The binder covered a patch of strands and neighbouring loops on a DUF5655 domain-containing protein from Agathobaculum. The strands presented a tryptophan, valines and a histidine, while the loops carried several arginines and other polar side chains.

Target sequence: MPDFTNIDAMQFFDCRPRELALYQDFERKVCAACPDTHIRVQKTQITFANRHGFAFVSLPRRKVQQPTIVVSFGLSYRVDSPRIWVATEPYPNRWTHHMLVSDETQLDDELMGWIKEAAAFAAAK

Starting nanobody (VHH): EVQLVESGGGVVQPGGSLRLSCAASGFTVSDAALYWYRQAAGIERELIARITANGYTRYVDSVKGRFTISRDNSENTMYLQMNSLRAEDTGLYYCAADTYDPSIGRTLEYWGQGTLVTVSS

Computed backbone of the complex, before any changes:
Amino acid sequence: MPDFTNIDAMQFFDCRPRELALYQDFERKVCAACPDTHIRVQKTQITFANRHGFAFVSLPRRKVQQPTIVVSFGLSYRVDSPRIWVATEPYPNRWTHHMLVSDETQLDDELMGWIKEAAAFAAAK
Amino acid sequence: EVQLVESGGGVVQPGGSLRLSCAASGFTVSDAALYWYRQAAGIERELIARITANGYTRYVDSVKGRFTISRDNSENTMYLQMNSLRAEDTGLYYCAADTYDPSIGRTLEYWGQGTLVTVSS
């Protein structure tokens, strides 16, 4: 169902062509790194899941200086990196991390490493 | 409920210093991204400094080297140390925060009410 997912993503990013381009590059990389991924476009986020959701894309609520998406992922620990914008432990040993992405070079091997780890964590539940 | 309360504004001479405080309640400052904005008369509110959840700071060029954003996690409070103040630094200073609310599954933004800084020549 790639055509329906693409249409839903275009609607999610309506009038945000730069954010859509960032999202599409992220989607392509996640699907390449994590081949059993299912994508759901929801009202306020796009969810990447296997047995459970492991990564998410949303829009920042704060006015930003440049087109930006929020990339989120769940791990059993808190990542110690300057790239982590917001972090929350909603349950013991389950940390949700949020990154701001405004440039395609930020969708790098380090991020894909965390995404693959998040996918493995979600699959083992 | 989330609250952000600024204090420490006042009148100061050019070249002087002030320290602003932003007391936070309803969330943990070390989990949030925190910001200082300022608004001079007739201009849009501008971001001047940010500290991320992991403690990494960023400044706009006009304040770099003069202003320092910091936080004290035990007091749940953010600070802005302002040195070498200039007339153009006059304005209303706001603290702001971006947090994550797992009960609604998204990040939220919050604002304080502002504290006035006047640099009189």

Residues are numbered sequentially along each chain, without an antibody numbering scheme. However believable they seem, the structures and binding effects described here were all computed, not measured.

At the start, CDR2 lay along target residues Arg78 to Val86, CDR3 reached from target Arg61 and Arg62 across to Pro90 and His98, and all three CDRs touched target Trp85.

## Trial 1: Thr107Leu

Thr107Leu, in CDR3, was predicted to be strongly advantageous compared with the starting design. The threonine had rested only against target Trp85. Leucine kept that contact, reached target Val70, Val86 and His98, and formed a backbone hydrogen bond to Arg61. A longer, nonpolar side chain probably filled this largely hydrophobic patch better. The variant became the current lead.

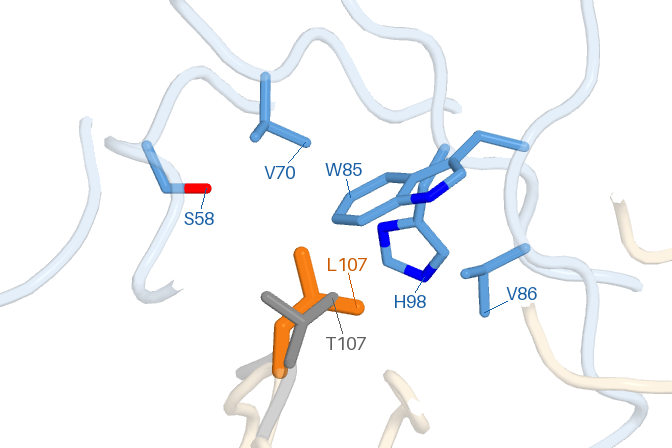
Thr107Leu, with the old side chain in gray, the new one in orange, and target Ser58, Val70, Trp85, Val86 and His98 in blue. In every panel, a dashed line is a polar contact in that particular model; the text counts only contacts that most of the models share.

## Trial 2: Ala53Ser

The predicted effect of Ala53Ser, in CDR2, was negative. Serine preserved alanine's backbone hydrogen bonds to target Arg78 and Trp85 and its contact with Val86, and added a hydrogen bond to the Ala87 backbone. Binder Tyr100 also reached target Pro90. However, binder Asp31 lost its salt bridge to target Arg78 and its backbone bond and packing with Ala87, which may have outweighed the gains. The current lead kept alanine.

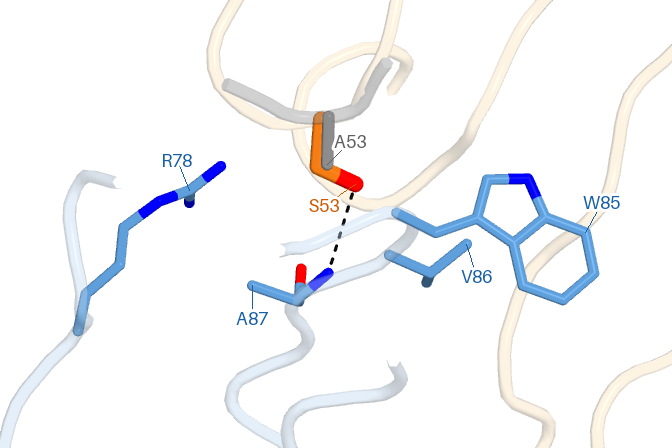
Ala53Ser beside target Arg78, Trp85, Val86 and Ala87.

## Trial 3: Tyr100Asn

In CDR3, Tyr100Asn was predicted to be severely damaging. The tyrosine had lain against target Thr88 and His98, and with asparagine the binder could not be placed reliably. A short polar amide probably could not replace the broad packing surface of the ring.

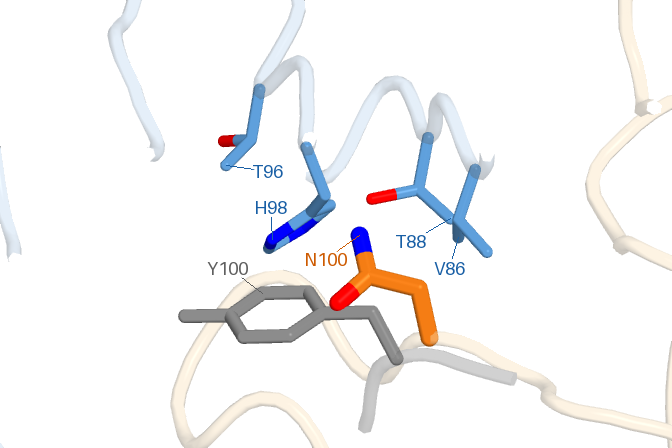
Tyr100Asn overlaid on the earlier design's pose, with target Val86, Thr88, Thr96 and His98.

## Trial 4: Tyr100Leu

Tyr100Leu, at the same position, had a strongly negative predicted effect. Leucine touched target Thr88 and Pro90 but missed His98. Binder Glu109 gained a salt bridge to target Arg62, yet binder Asp98, Pro102 and Leu107 lost their packing with target Arg62, Pro90 and Val70, respectively. Hydrophobicity alone seemed insufficient, and the flat ring may have helped to seat the rest of CDR3.

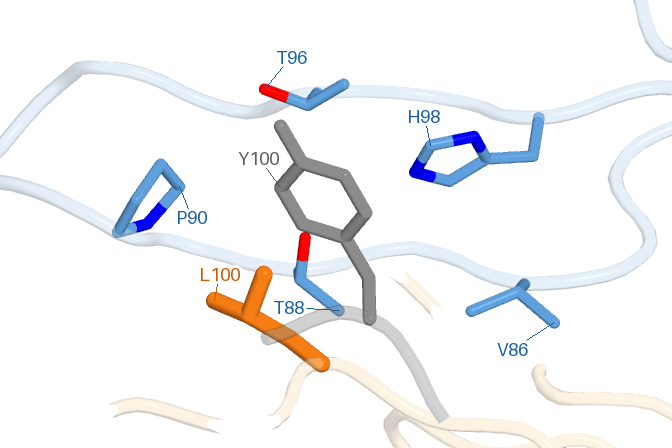
Tyr100Leu among target Val86, Thr88, Pro90, Thr96 and His98.

## Trial 5: Ala53Leu and Tyr110Glu

Together, Ala53Leu in CDR2 and Tyr110Glu in CDR3 were predicted to be very damaging. Leucine pressed against target Arg78, Ile84 and Ala87, but gave up the backbone pairing with Trp85 and the contact with Val86. Binder Tyr110 had only grazed target Arg62, and glutamate found no lasting partner.

Contacts shifted elsewhere too: binder Ala33 now paired with the target Trp85 backbone, while binder Tyr35 and Tyr37 let go of target Arg62. The bulkier leucine may have displaced the binder, although the two mutations were not tested separately.

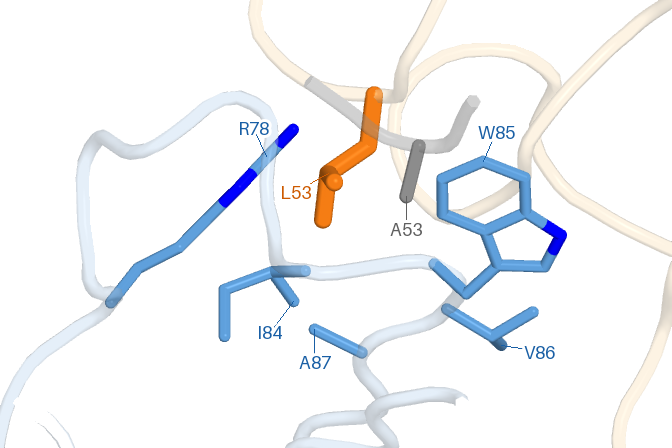
Ala53Leu with target Arg78, Ile84, Trp85, Val86 and Ala87.

## Trial 6: Glu109Arg

For the CDR3 charge reversal Glu109Arg, the predicted effect was sharply negative. Glutamate had leaned on target Arg62 and hydrogen-bonded to its backbone. The variant gave no dependable binding arrangement, plausibly because the new positive charge was repelled by target Arg61, Arg62 and Lys63.

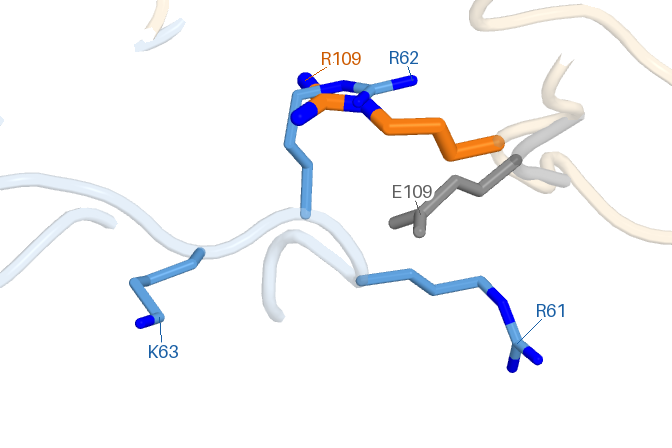
Glu109Arg laid onto the earlier design's pose, near target Arg61, Arg62 and Lys63.

## Trial 7: Asn54Tyr

Asn54Tyr, in CDR2, was predicted to be highly damaging. Asparagine had hydrogen-bonded to target Arg78 and to the backbones of Val79 and Ser81. With tyrosine, the binder's position became uncertain. A compact amide can both donate and accept hydrogen bonds within a loop, and a large ring probably could not reproduce that fit.

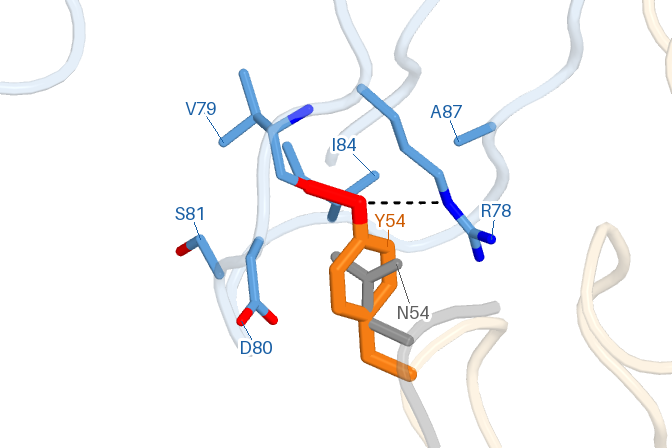
Asn54Tyr by target Arg78, Val79, Asp80 and Ser81.

## Trial 8: Ser30Asp and Tyr100Thr

Pairing Ser30Asp in CDR1 with Tyr100Thr in CDR3 had a large negative predicted effect. In the current lead, the serine's backbone had bonded to target Arg78, and the tyrosine had covered target Thr88 and His98. No trustworthy complex emerged for the variant. The result agreed with the earlier losses of the ring, but the aspartate could also have contributed.

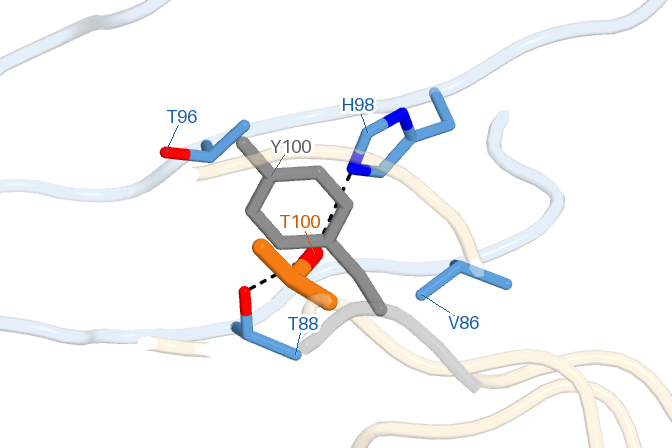
Tyr100Thr facing target Val86, Thr88, Thr96 and His98.

## Trial 9: Ala33Val

The CDR1 mutation Ala33Val was predicted to be severely damaging. Alanine had sat directly against target Trp85, and valine left the binder without a well-defined placement. The space beside the tryptophan may have been too tight for a branched side chain. The current lead still carried Thr107Leu alone.

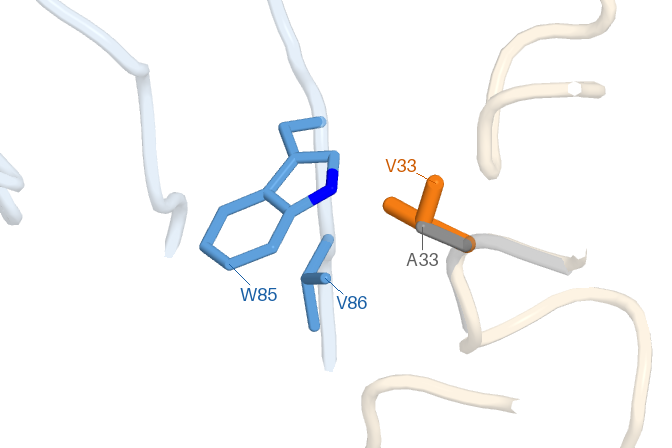
Ala33Val superimposed on the earlier design's pose, with target Trp85 and Val86.

## Trial 10: Tyr35Lys and Ala53Ser

Tyr35Lys in CDR1 was combined with Ala53Ser in CDR2, and the predicted effect was positive. The tyrosine had touched target Arg62 and hydrogen-bonded to Trp85, whereas lysine lay against Trp85, a reasonable partner for its long chain and positive charge. Serine kept the backbone pairing with target Trp85 and the Val86 contact, and bonded to the Ala87 backbone, while the bond to Arg78 disappeared.

Around target Trp85, binder Arg50 gained packing and binder Asp98 a hydrogen bond, and binder Tyr56 settled against target Asp80. Binder Ser30 and Asp31 lost their polar links to the target. Since Ala53Ser alone had been predicted to be damaging, the lysine evidently made the difference in this background, perhaps by recentring the interface on the tryptophan. Whether it needed the serine was not tested. Both mutations joined Thr107Leu in the current lead.

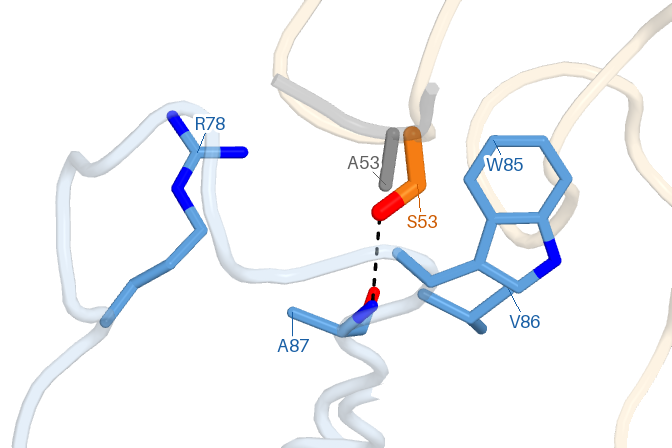
Ala53Ser next to target Arg78, Trp85, Val86 and Ala87.

## Trial 11: Ala33Tyr and Ser53Asp

Ala33Tyr in CDR1 and Ser53Asp in CDR2 were jointly predicted to be very damaging. Alanine had touched target Trp85, and serine had bonded to the backbones of target Trp85 and Ala87. The variant could not be positioned with confidence. Crowding by the ring and an acid facing backbone carbonyls were both possible causes.

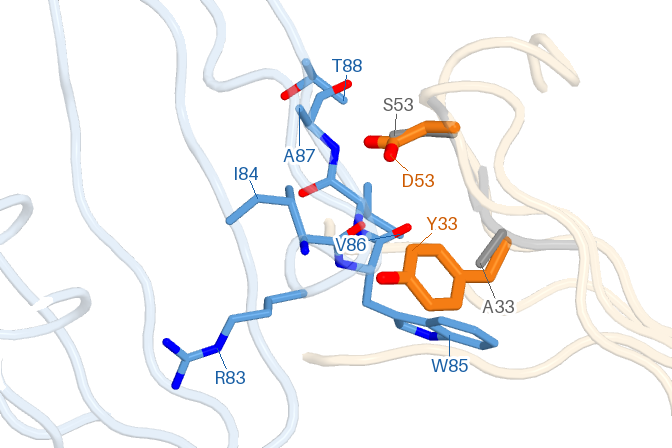
Ser53Asp and Ala33Tyr overlaid on the earlier design's pose, along target Arg83 to Thr88.

## Trial 12: Thr52Phe

With Thr52Phe, in CDR2, the predicted effect was strongly negative. Threonine had been one of several binder residues enclosing target Trp85, and phenylalanine yielded no reliable complex. Aromatic rings often pack well together, but there was probably no room for another here.

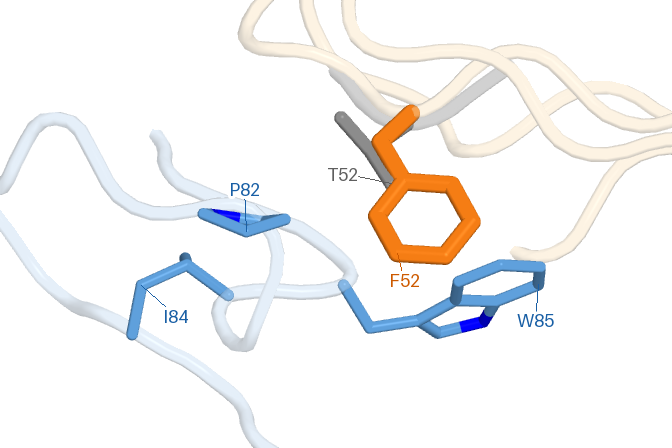
Thr52Phe placed on the earlier design's pose, with target Pro82, Ile84 and Trp85.

## Trial 13: Ala33Met and Gly105Leu

The combination of Ala33Met in CDR1 and Gly105Leu in CDR3 was predicted to be highly damaging. Alanine had rested on target Trp85, while glycine had just brushed target Thr44, Gln45 and Ser58. How the variant would sit remained unresolved. Every larger residue tried at binder position 33 had fared badly, consistent with limited space, though the leucine might equally have been responsible here.

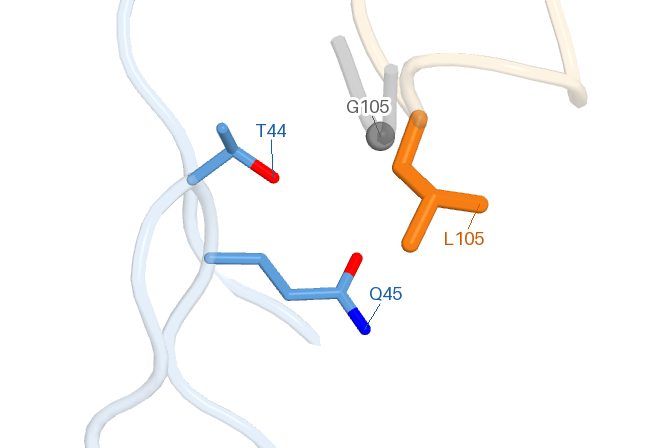
Gly105Leu near target Thr44 and Gln45.

## Trial 14: Gly105Lys

On its own, Gly105Lys in CDR3 had a large negative predicted effect. Lysine made firmer contact with target Gln45 than glycine had, and binder Arg106 and Glu109 gained packing with target Thr44 and Arg62, respectively. Only the packing of binder Tyr56 against target Asp80 was lost elsewhere. These contacts did not explain so large a drop; the loop may have depended on glycine's backbone flexibility.

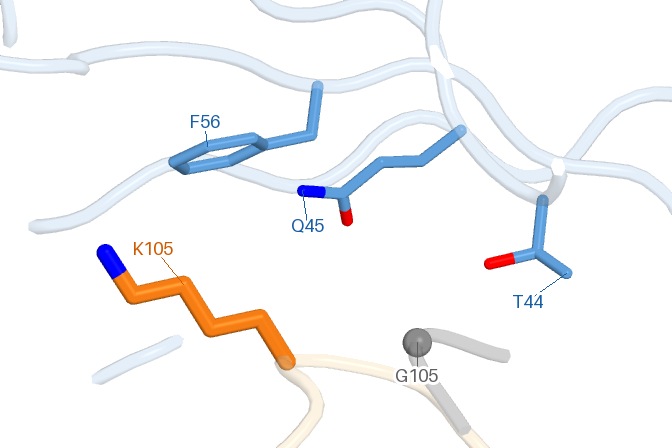
Gly105Lys with target Thr44, Gln45 and Phe56.

## Trial 15: Tyr56Met and Gly105Ser

Tyr56Met in CDR2, made alongside Gly105Ser in CDR3, gave a variant whose predicted effect was sharply negative. Methionine still lay across target Asp80, Ser81 and Pro82, but lacked tyrosine's hydrogen bond to Asp80. Serine gained packing and a hydrogen bond with target Gln45. Either the missing hydroxyl at binder position 56 or the loss of glycine could have outweighed that gain.

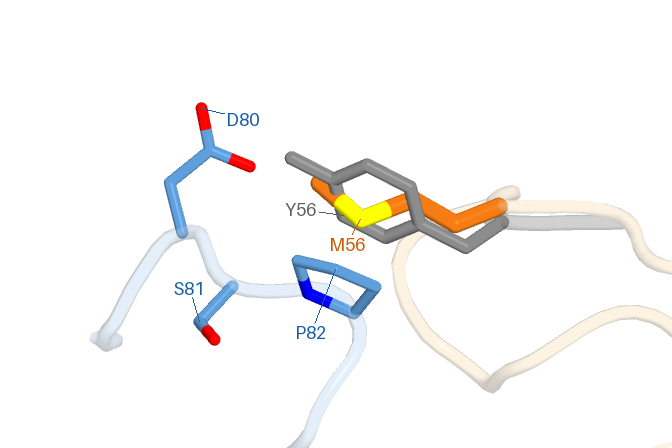
Tyr56Met against target Asp80, Ser81 and Pro82.

## Trial 16: Ser30Ile and Arg106His

As a pair, Ser30Ile in CDR1 and Arg106His in CDR3 were predicted to be damaging. Binder position 30 stayed peripheral, skimming target Arg78 instead of Ala87. Arginine had rested against target Arg61, whereas histidine met Thr44, and binder Glu109 gained packing with target Arg62. The long arginine may have been useful despite its like-charged neighbour, but an exposed isoleucine could also have carried a cost.

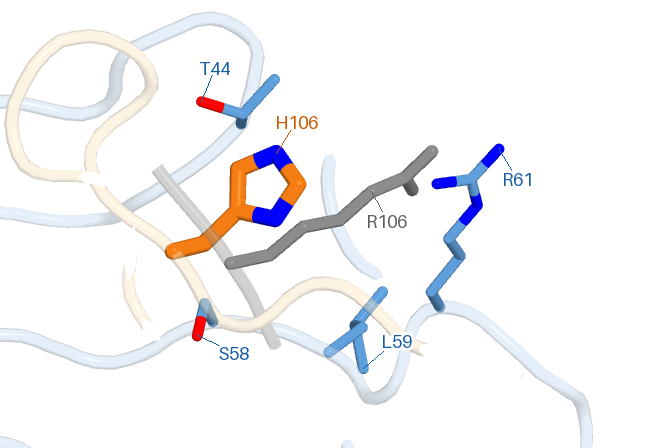
Arg106His among target Thr44, Ser58, Leu59 and Arg61.

## Trial 17: Asp31Asn and Tyr56Asn

When Asp31Asn in CDR1 accompanied Tyr56Asn in CDR2, the predicted effect was strongly negative. Aspartate had touched target Thr88, and tyrosine had spanned target Asp80 to Pro82 while hydrogen-bonding to Asp80. The variant had no credible modelled placement. Asparagine was probably too short to replace the tyrosine, although removing the charge at binder position 31 may also have mattered.

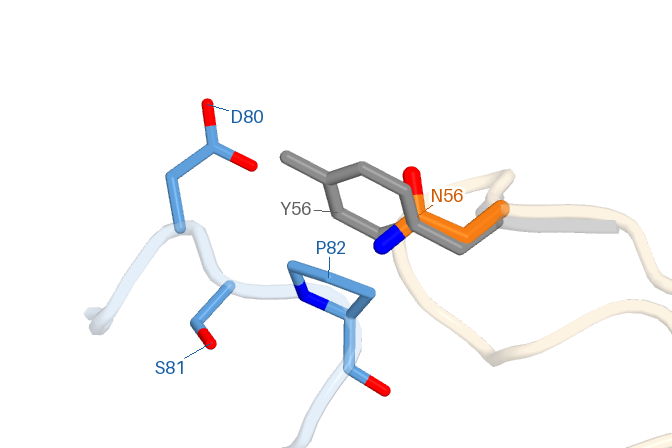
Tyr56Asn laid onto the earlier design's pose, with target Asp80, Ser81 and Pro82.

## The resulting design

The best design was that of trial 10, carrying Tyr35Lys, Ala53Ser and Thr107Leu. Together they were predicted to be strongly advantageous over the start, with moderate confidence in the modelled interface.

Final sequence: EVQLVESGGGVVQPGGSLRLSCAASGFTVSDAALKWYRQAAGIERELIARITSNGYTRYVDSVKGRFTISRDNSENTMYLQMNSLRAEDTGLYYCAADTYDPSIGRLLEYWGQGTLVTVSS

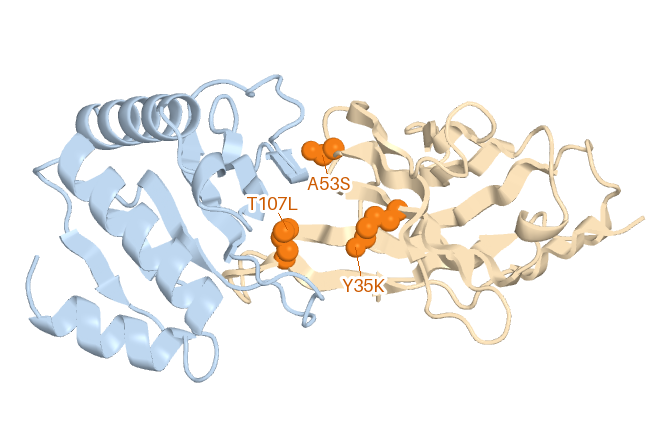
The whole final complex, with the target in pale blue, the binder in pale orange and the side chains changed from the start as orange spheres.

## What the target wanted

The predictions favored a binder that enclosed target Trp85, using a small Ala33, a compact Thr52, Lys35, Arg50 and a hydrogen-bonding Asp98. They also favored a hydrophobic leucine at binder position 107, reaching target Val70 and Val86. Binder position 53 was best kept small, with its backbone paired to target Trp85; serine was part of an improvement only alongside Lys35.

Around that centre, the predictions favored binder Asn54 and Tyr56 for hydrogen bonding to the target's Val79 to Pro82 loop, aromatic Tyr100 against target His98, acidic Glu109 beside target Arg62, and glycine at binder position 105.

They disfavored bulk at binder positions 33, 52 and 54, loss of the ring at 100, and a positive charge at 105 or 109. Evidence against larger residues at 53, or against replacing Tyr56 or Arg106, came only from paired mutations. Extra contacts at the rim, such as those with target Gln45, were not enough to improve predicted binding.